How does a small helical protein grip a surface where greasy side chains lie among charged ones? It must cover the nonpolar patches without stranding a charge away from water or a partner. That is the problem posed by this site on a Bacillota protein with a ribosomal eL8/eL30/eS12/Gadd45 domain.

Target: MREKALNLLGLMRKANALRIGEEETGAAVREHEAKLVLLASDASPNARKRASGYMYGSKAPLITVPFTKEEISEHVGKPGCSMAAVCDIGFADALMQRLCDISPQEYDEAAQIIQRRAQESKKRKDDVRQKNKSTGKRRTNA

Starting binder: MSIEEKIEELEELLAALKNIFVAQYYELDDFFDEAVEMGIITSEEASELLEEEMDKILPLIKKVEKKLKKLRAKAQ

Predicted complex (target, then binder):
Amino acid sequence: MREKALNLLGLMRKANALRIGEEETGAAVREHEAKLVLLASDASPNARKRASGYMYGSKAPLITVPFTKEEISEHVGKPGCSMAAVCDIGFADALMQRLCDISPQEYDEAAQIIQRRAQESKKRKDDVRQKNKSTGKRRTNA
Amino acid sequence: MSIEEKIEELEELLAALKNIFVAQYYELDDFFDEAVEMGIITSEEASELLEEEMDKILPLIKKVEKKLKKLRAKAQ
Repeated sequence: MREKALNLLGLMRKANALRIGEEETGAAVREHEAKLVLLASDASPNARKRASGYMYGSKAPLITVPFTKEEISEHVGKPGCSMAAVCDIGFADALMQRLCDISPQEYDEAAQIIQRRAQESKKRKDDVRQKNKSTGKRRTNA
Repeated sequence: MSIEEKIEELEELLAALKNIFVAQYYELDDFFDEAVEMGIITSEEASELLEEEMDKILPLIKKVEKKLKKLRAKAQ
């Protein structure tokens, strides 16, 4: 169970859906790219404060994962991973499901928020596609 | 086609590739979970197989990202 979540972090990094470190995490939140922000289980109190500060005004959840900086670093191939931003809602949903497999009570609230946002994103695309089908006859973009 | 139009097409392709990547992760994860539960493979084998399959999509994603980086620099 733990290994699935850690391996998923590695896949996210390979797919460029994970921005790692304080500067990258803060930038991702300011740019409205962060869908979920992660803190390592052994993140320092100062790192936790900085992450909380980045989240001011953001709708993205901030969670603490049950993995140390070292465990994260080993799977993503980068040292010193006290925090990271997940920048794809589909990956965020997948990660939250893996975390709920480990500790459902701790992660359920954030997982429900992320799942709804993933479904809303998908539904919005479907609605646009349906509208485009019914209005495809009026393709007059000048 | 303008550089801006090419960038937009590649951005759409990249988004679609990432959606496919996530969808394939869910499909394979469910499939390998069932195989483990049936005793066909171990959990360690499932993790290795899943990573191997997911790695097959990554080169295309990386290739599209590389082309985007070059085009964005050129459009500057």

The binder's first helix lies against target L8, L11, G90, F91 and A94, and its second against target L11, K14, A15 and N16. All structures and binding effects here are computed, and only experiments could confirm them. Each variant changes the binder and is compared with the template, the best design so far.

## E51Y and E65Q

Binder E51 forms a salt bridge with target K14, and E65 hydrogen-bonds to target N16. What happens if E51Y and E65Q remove both charges?

Prediction: Affinity holds steady, and the template stays. Y51 hydrogen-bonds to target K14 and packs against N7 and L11, while Q65 bonds to target N16 and the A15 backbone. The new contacts may simply offset the lost bridge.

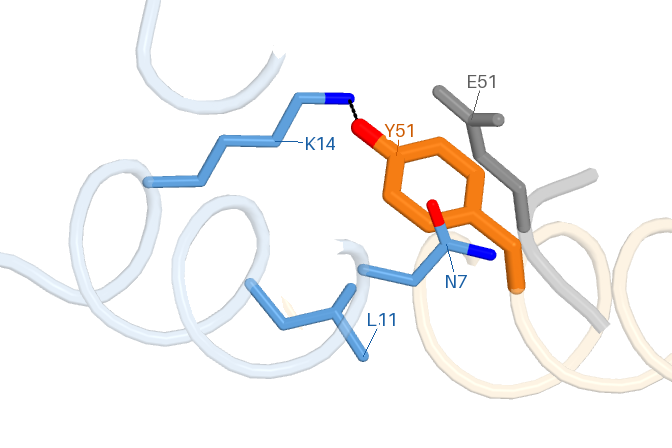
E51Y beside target N7, L11 and K14, with the old side chain gray, the new one orange and target residues blue. Throughout, dashed lines are the polar contacts of just the one model drawn; the text follows the consensus of the predictions, so the two can differ.

## A15D and V22L

Binder A15 has no steady contact, and V22 rests on target G90 and F91. What do A15D and V22L do?

Prediction: Affinity increases, and both changes are kept. D15 forms salt bridges with target K125 and R129, while L22 covers the same patch as valine. Charge pairing and fuller packing could each contribute.

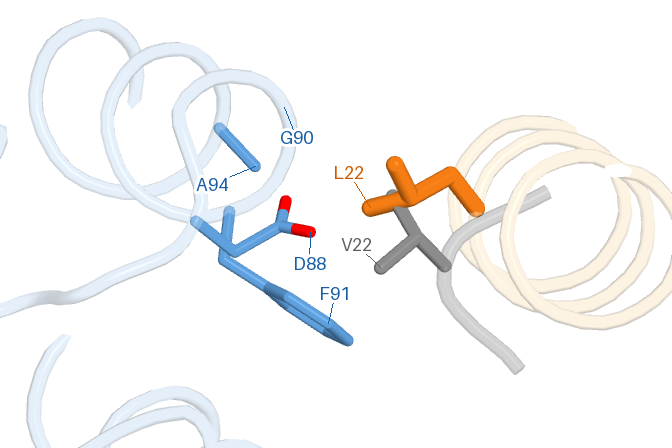
V22L near target G90 and F91.

## N19A and L58F

Binder N19 grazes target R129, and L58 packs against target K14 and A15. How does the pair N19A and L58F fare?

Prediction: Affinity decreases, so neither is kept. F58 adds contact with target L11, but A19 touches nothing steadily and binder D15 loses its bridge to target R129. The ring may shift the helices, or asparagine may have supported that bridge.

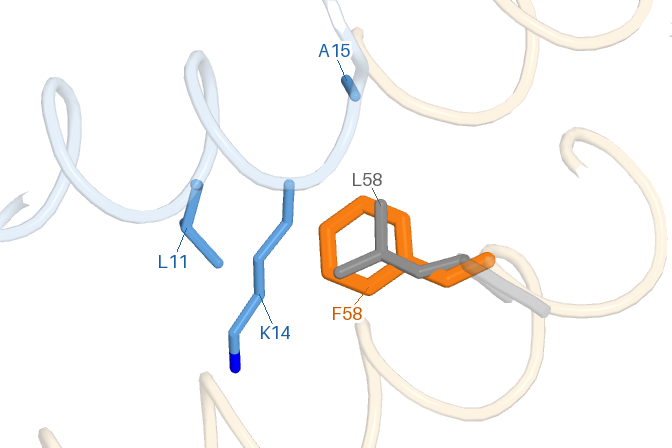
L58F near target L11, K14 and A15.

## A16Q and D33S

Binder A16 brushes target R129, and D33 pairs with target K4. Do A16Q and D33S make a difference?

Prediction: Affinity is about the same, leaving the template in place. Q16 still only brushes the arginine, and S33 hydrogen-bonds to target K4, apparently an adequate substitute for the salt bridge.

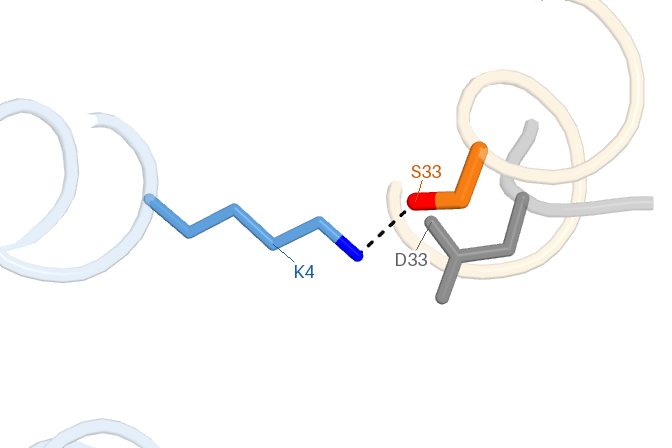
D33S beside target K4.

## Y26F and E65Y

Binder Y26 packs on target A94 and Q97 and hydrogen-bonds to the latter; E65 bonds to target N16. What follows from Y26F and E65Y?

Prediction: Affinity increases, giving a new template. F26 extends its packing to target R98, and Y65 lies against target N16, bonding to its backbone. Binder K18 also settles onto target D88 and F91, though binder K62 loses a backbone bond. Better packing is a plausible cause, but neither change is tested alone.

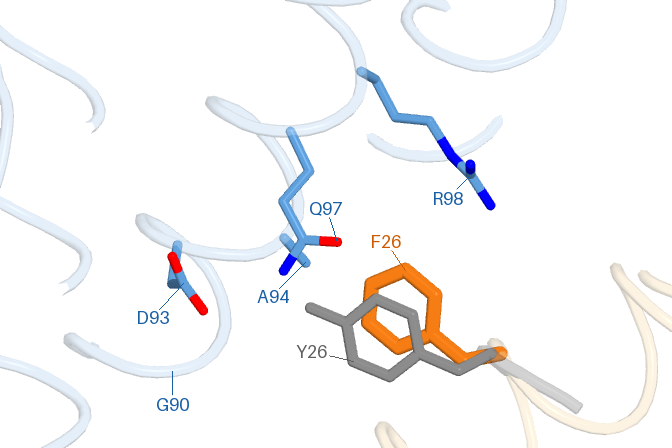
Y26F near target A94, Q97 and R98.

## L22F and L58N

Binder L22 covers target G90 and F91, and L58 covers target K14 and A15. What if L22F and L58N replace both leucines?

Prediction: Affinity decreases sharply, and the template stands. F22 also reaches target A94, while N58 bonds to the target L11 backbone but stops packing on K14. Binder K18 loses contact with target F91. Crowding at 22 or poorer nonpolar cover at 58 could be responsible.

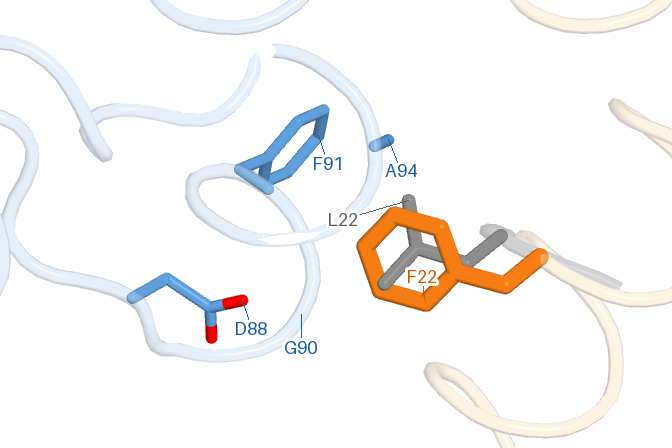
L22F near target G90, F91 and A94.

## E9G, S47F, M54F and L58S

Binder E9 and S47 lightly touch target R139 and N7, respectively. M54 packs on target L11, and L58 on target K14 and A15. Where do E9G, S47F, M54F and L58S lead?

Prediction: Affinity decreases, and all are dropped. Both new rings pack on target L11, but G9 and S58 have no steady contact. Losing leucine 58 is again a suspect, and glycine may also loosen the first helix.

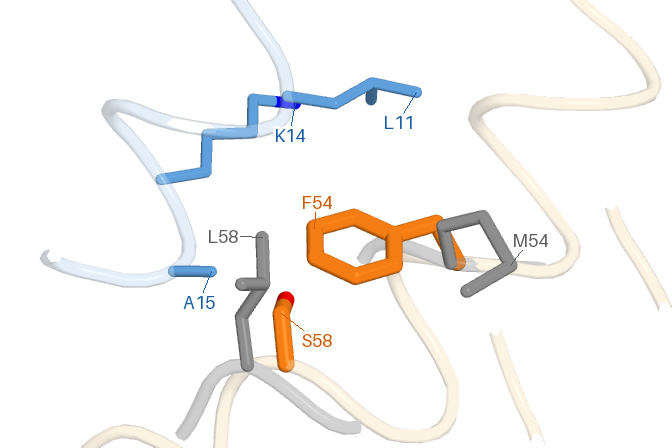
M54F and L58S near target L11, K14 and A15.

## K18Y and F26R

Binder K18 pairs with target D88 and packs on F91; F26 lies on target A94, Q97 and R98. How do K18Y and F26R play out?

Prediction: Affinity increases, and both are carried forward. Y18 packs on target A15, D88 and F91 and hydrogen-bonds to the A15 backbone. R26 makes only glancing contacts, and binder D15 now sits near the like-charged target D88. Tyrosine, joining packing to a hydrogen bond, is the likelier source of the gain.

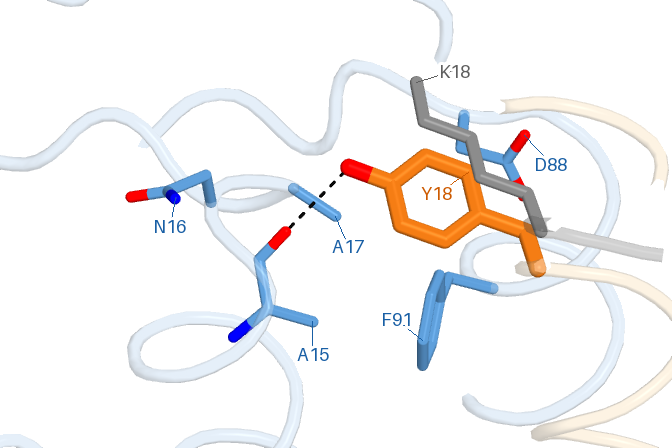
K18Y near target A15, D88 and F91.

## M38Q and E45Q

Neither binder M38 nor E45 steadily touches the target. Do M38Q and E45Q matter?

Prediction: Affinity is essentially unchanged, as is the template. Neither glutamine engages the target, which probably explains the indifference.

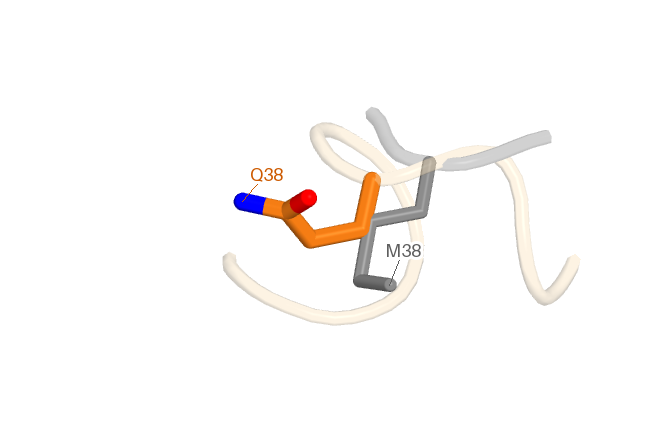
M38Q, with no target residue close enough to draw.

## E8L, E12D, A16Q and K62Q

Binder E8, E12 and A16 lack steady contacts, while K62 skims target K14 and N16. What comes of E8L, E12D, A16Q and K62Q?

Prediction: Affinity increases, and this becomes the template. Binder D12 and D15 both form salt bridges with target R129, and Q16 packs against it. Q62 bonds to the target K14 backbone, while L8 makes no steady contact. Surrounding the arginine may help, as may removing a positive charge near the target lysine.

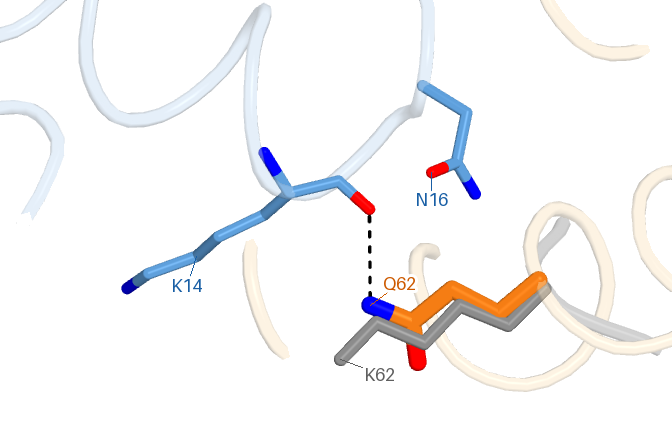
K62Q beside target K14 and N16.

## L13E and R26F

Binder L13 has no steady contact, and R26 now forms a salt bridge with target D93. What is the effect of L13E and R26F?

Prediction: Affinity stays level, so the template remains. E13 does not engage the target, and F26 packs on target A94 and Q97. Packing and charge pairing seem comparably useful here.

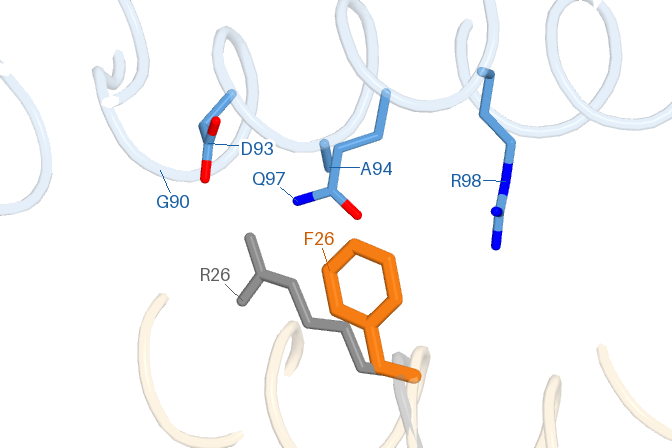
R26F near target D93, A94 and Q97.

## R26F and L71A

Binder R26 pairs with target D93, while L71 has no steady target contact. What about R26F with L71A?

Prediction: Affinity decreases greatly, and the pair is discarded. No reliable bound arrangement emerges, so contacts cannot explain the result. Since F26 was just tolerated, suspicion falls on L71A, which may weaken packing within the binder.

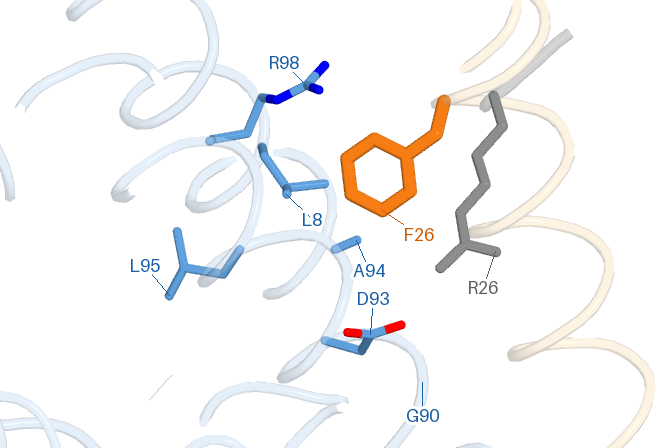
R26F overlaid on the template's pose, near target D93, A94 and R98.

## R26F and E48V

Binder E48 lacks a steady contact, and R26 still pairs with target D93. How does R26F behave alongside E48V?

Prediction: There is no appreciable change in affinity, and the template is retained. F26 again rests on target A94 and Q97, and V48 stays clear. This strengthens the suspicion about L71A.

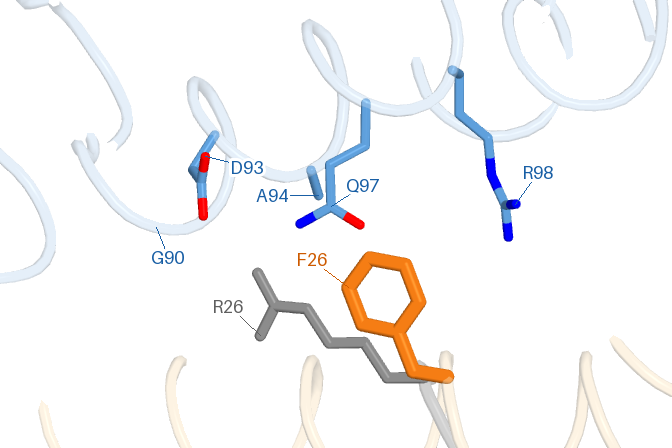
R26F beside target D93, A94 and Q97.

## D29Y and L58R

Binder D29 bridges target K4 and R98, and L58 packs on target K14 and A15. What do D29Y and L58R bring?

Prediction: Affinity decreases steeply, and neither change survives. The binder's placement is too uncertain to assign contacts. Plausibly, tyrosine forfeits the charge pairing, while arginine puts a positive charge beside target K14, where leucine fitted.

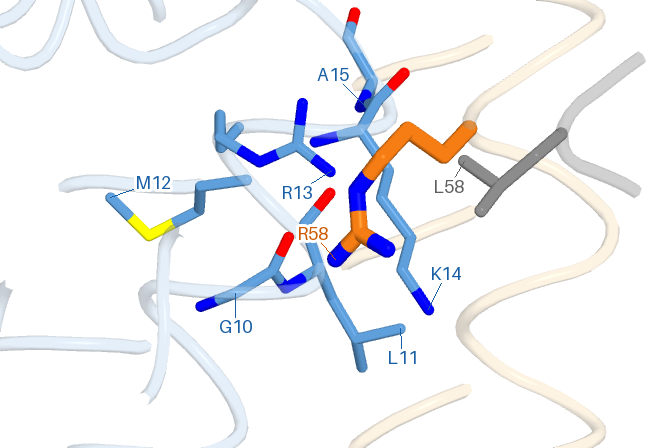
L58R overlaid on the template's pose, near target L11, K14 and A15.

## Y18K, E34R, M54L and D55Q

Binder Y18 packs on target A15, D88 and F91 and bonds to the A15 and N16 backbone. M54 rests on target L11, D55 pairs with target K14, and E34 has no steady contact. What results from Y18K, E34R, M54L and D55Q?

Prediction: A large decrease in affinity leaves the template in place. K18 pairs with target D88 and still touches F91, but lacks the backbone bonds. L54 and Q55 only graze their partners, and R34 has none. Several losses probably add up.

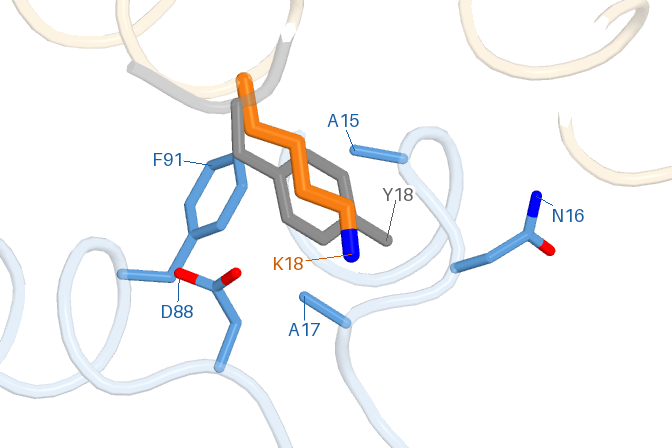
Y18K near target A15, N16, D88 and F91.

## Q24K and S47P

Binder Q24 has no steady contact, and S47 brushes target N7. How are Q24K and S47P received?

Prediction: Affinity is much as before, and the template stays. K24 remains clear of the target and P47 still brushes target N7, so both positions appear peripheral.

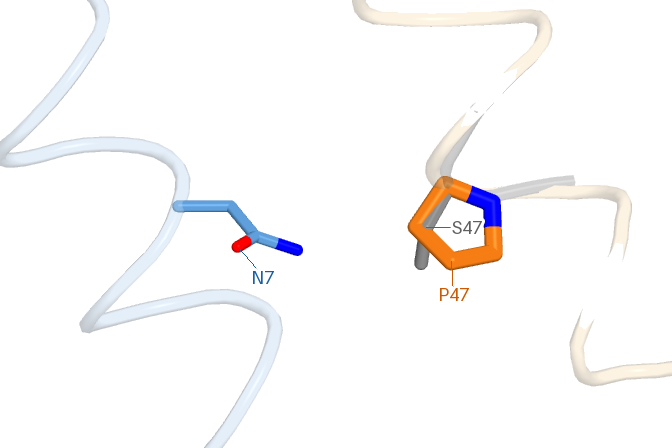
S47P beside target N7.

## What this target wants

The best design is the variant that introduced E8L, E12D, A16Q and K62Q. It also carries A15D, K18Y, V22L, Y26R and E65Y relative to the start. Its predicted affinity is far higher than the starting binder's, and its interface is modelled with confidence.

Final binder: MSIEEKILELEDLLDQLYNIFLAQYRELDDFFDEAVEMGIITSEEASELLEEEMDKILPLIQKVYKKLKKLRAKAQ

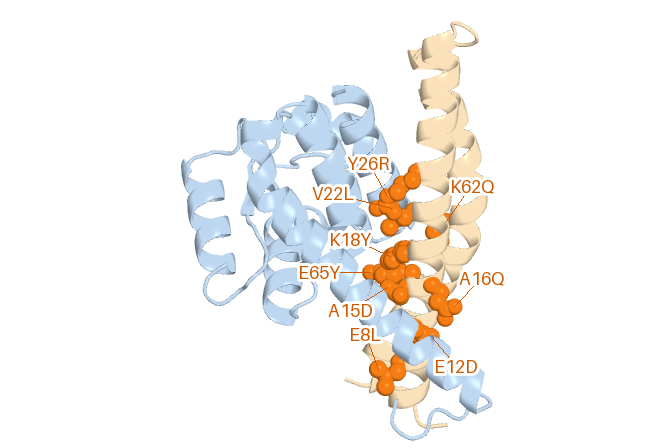
The final complex, with the target pale blue, the binder pale orange and side chains that differ from the start as orange spheres.

The predictions favor a nonpolar center, with binder F21, L22, Y25, M54 and L58 covering target L8, L11, A15, G90 and F91. Beside it, they favor tyrosine at binder 18 for packing and backbone bonding, with Y65 against target N16 and Q62 bonding to the target K14 backbone.

Around that center, acids meet the target's positive charges: binder D12 and D15 at target R129, D15 also at K125, D29 at K4 and R98, and D55 at K14. Binder position 26 accepts arginine or phenylalanine, and positions 33 and 51 tolerate neutral hydrogen-bonding side chains.

Because changes come in groups, individual credit remains uncertain. Still, every variant that replaces binder L58 loses predicted affinity. The predictions also argue against enlarging L22, giving up Y18 or D29, and shrinking L71, even though it has no steady contact with the target.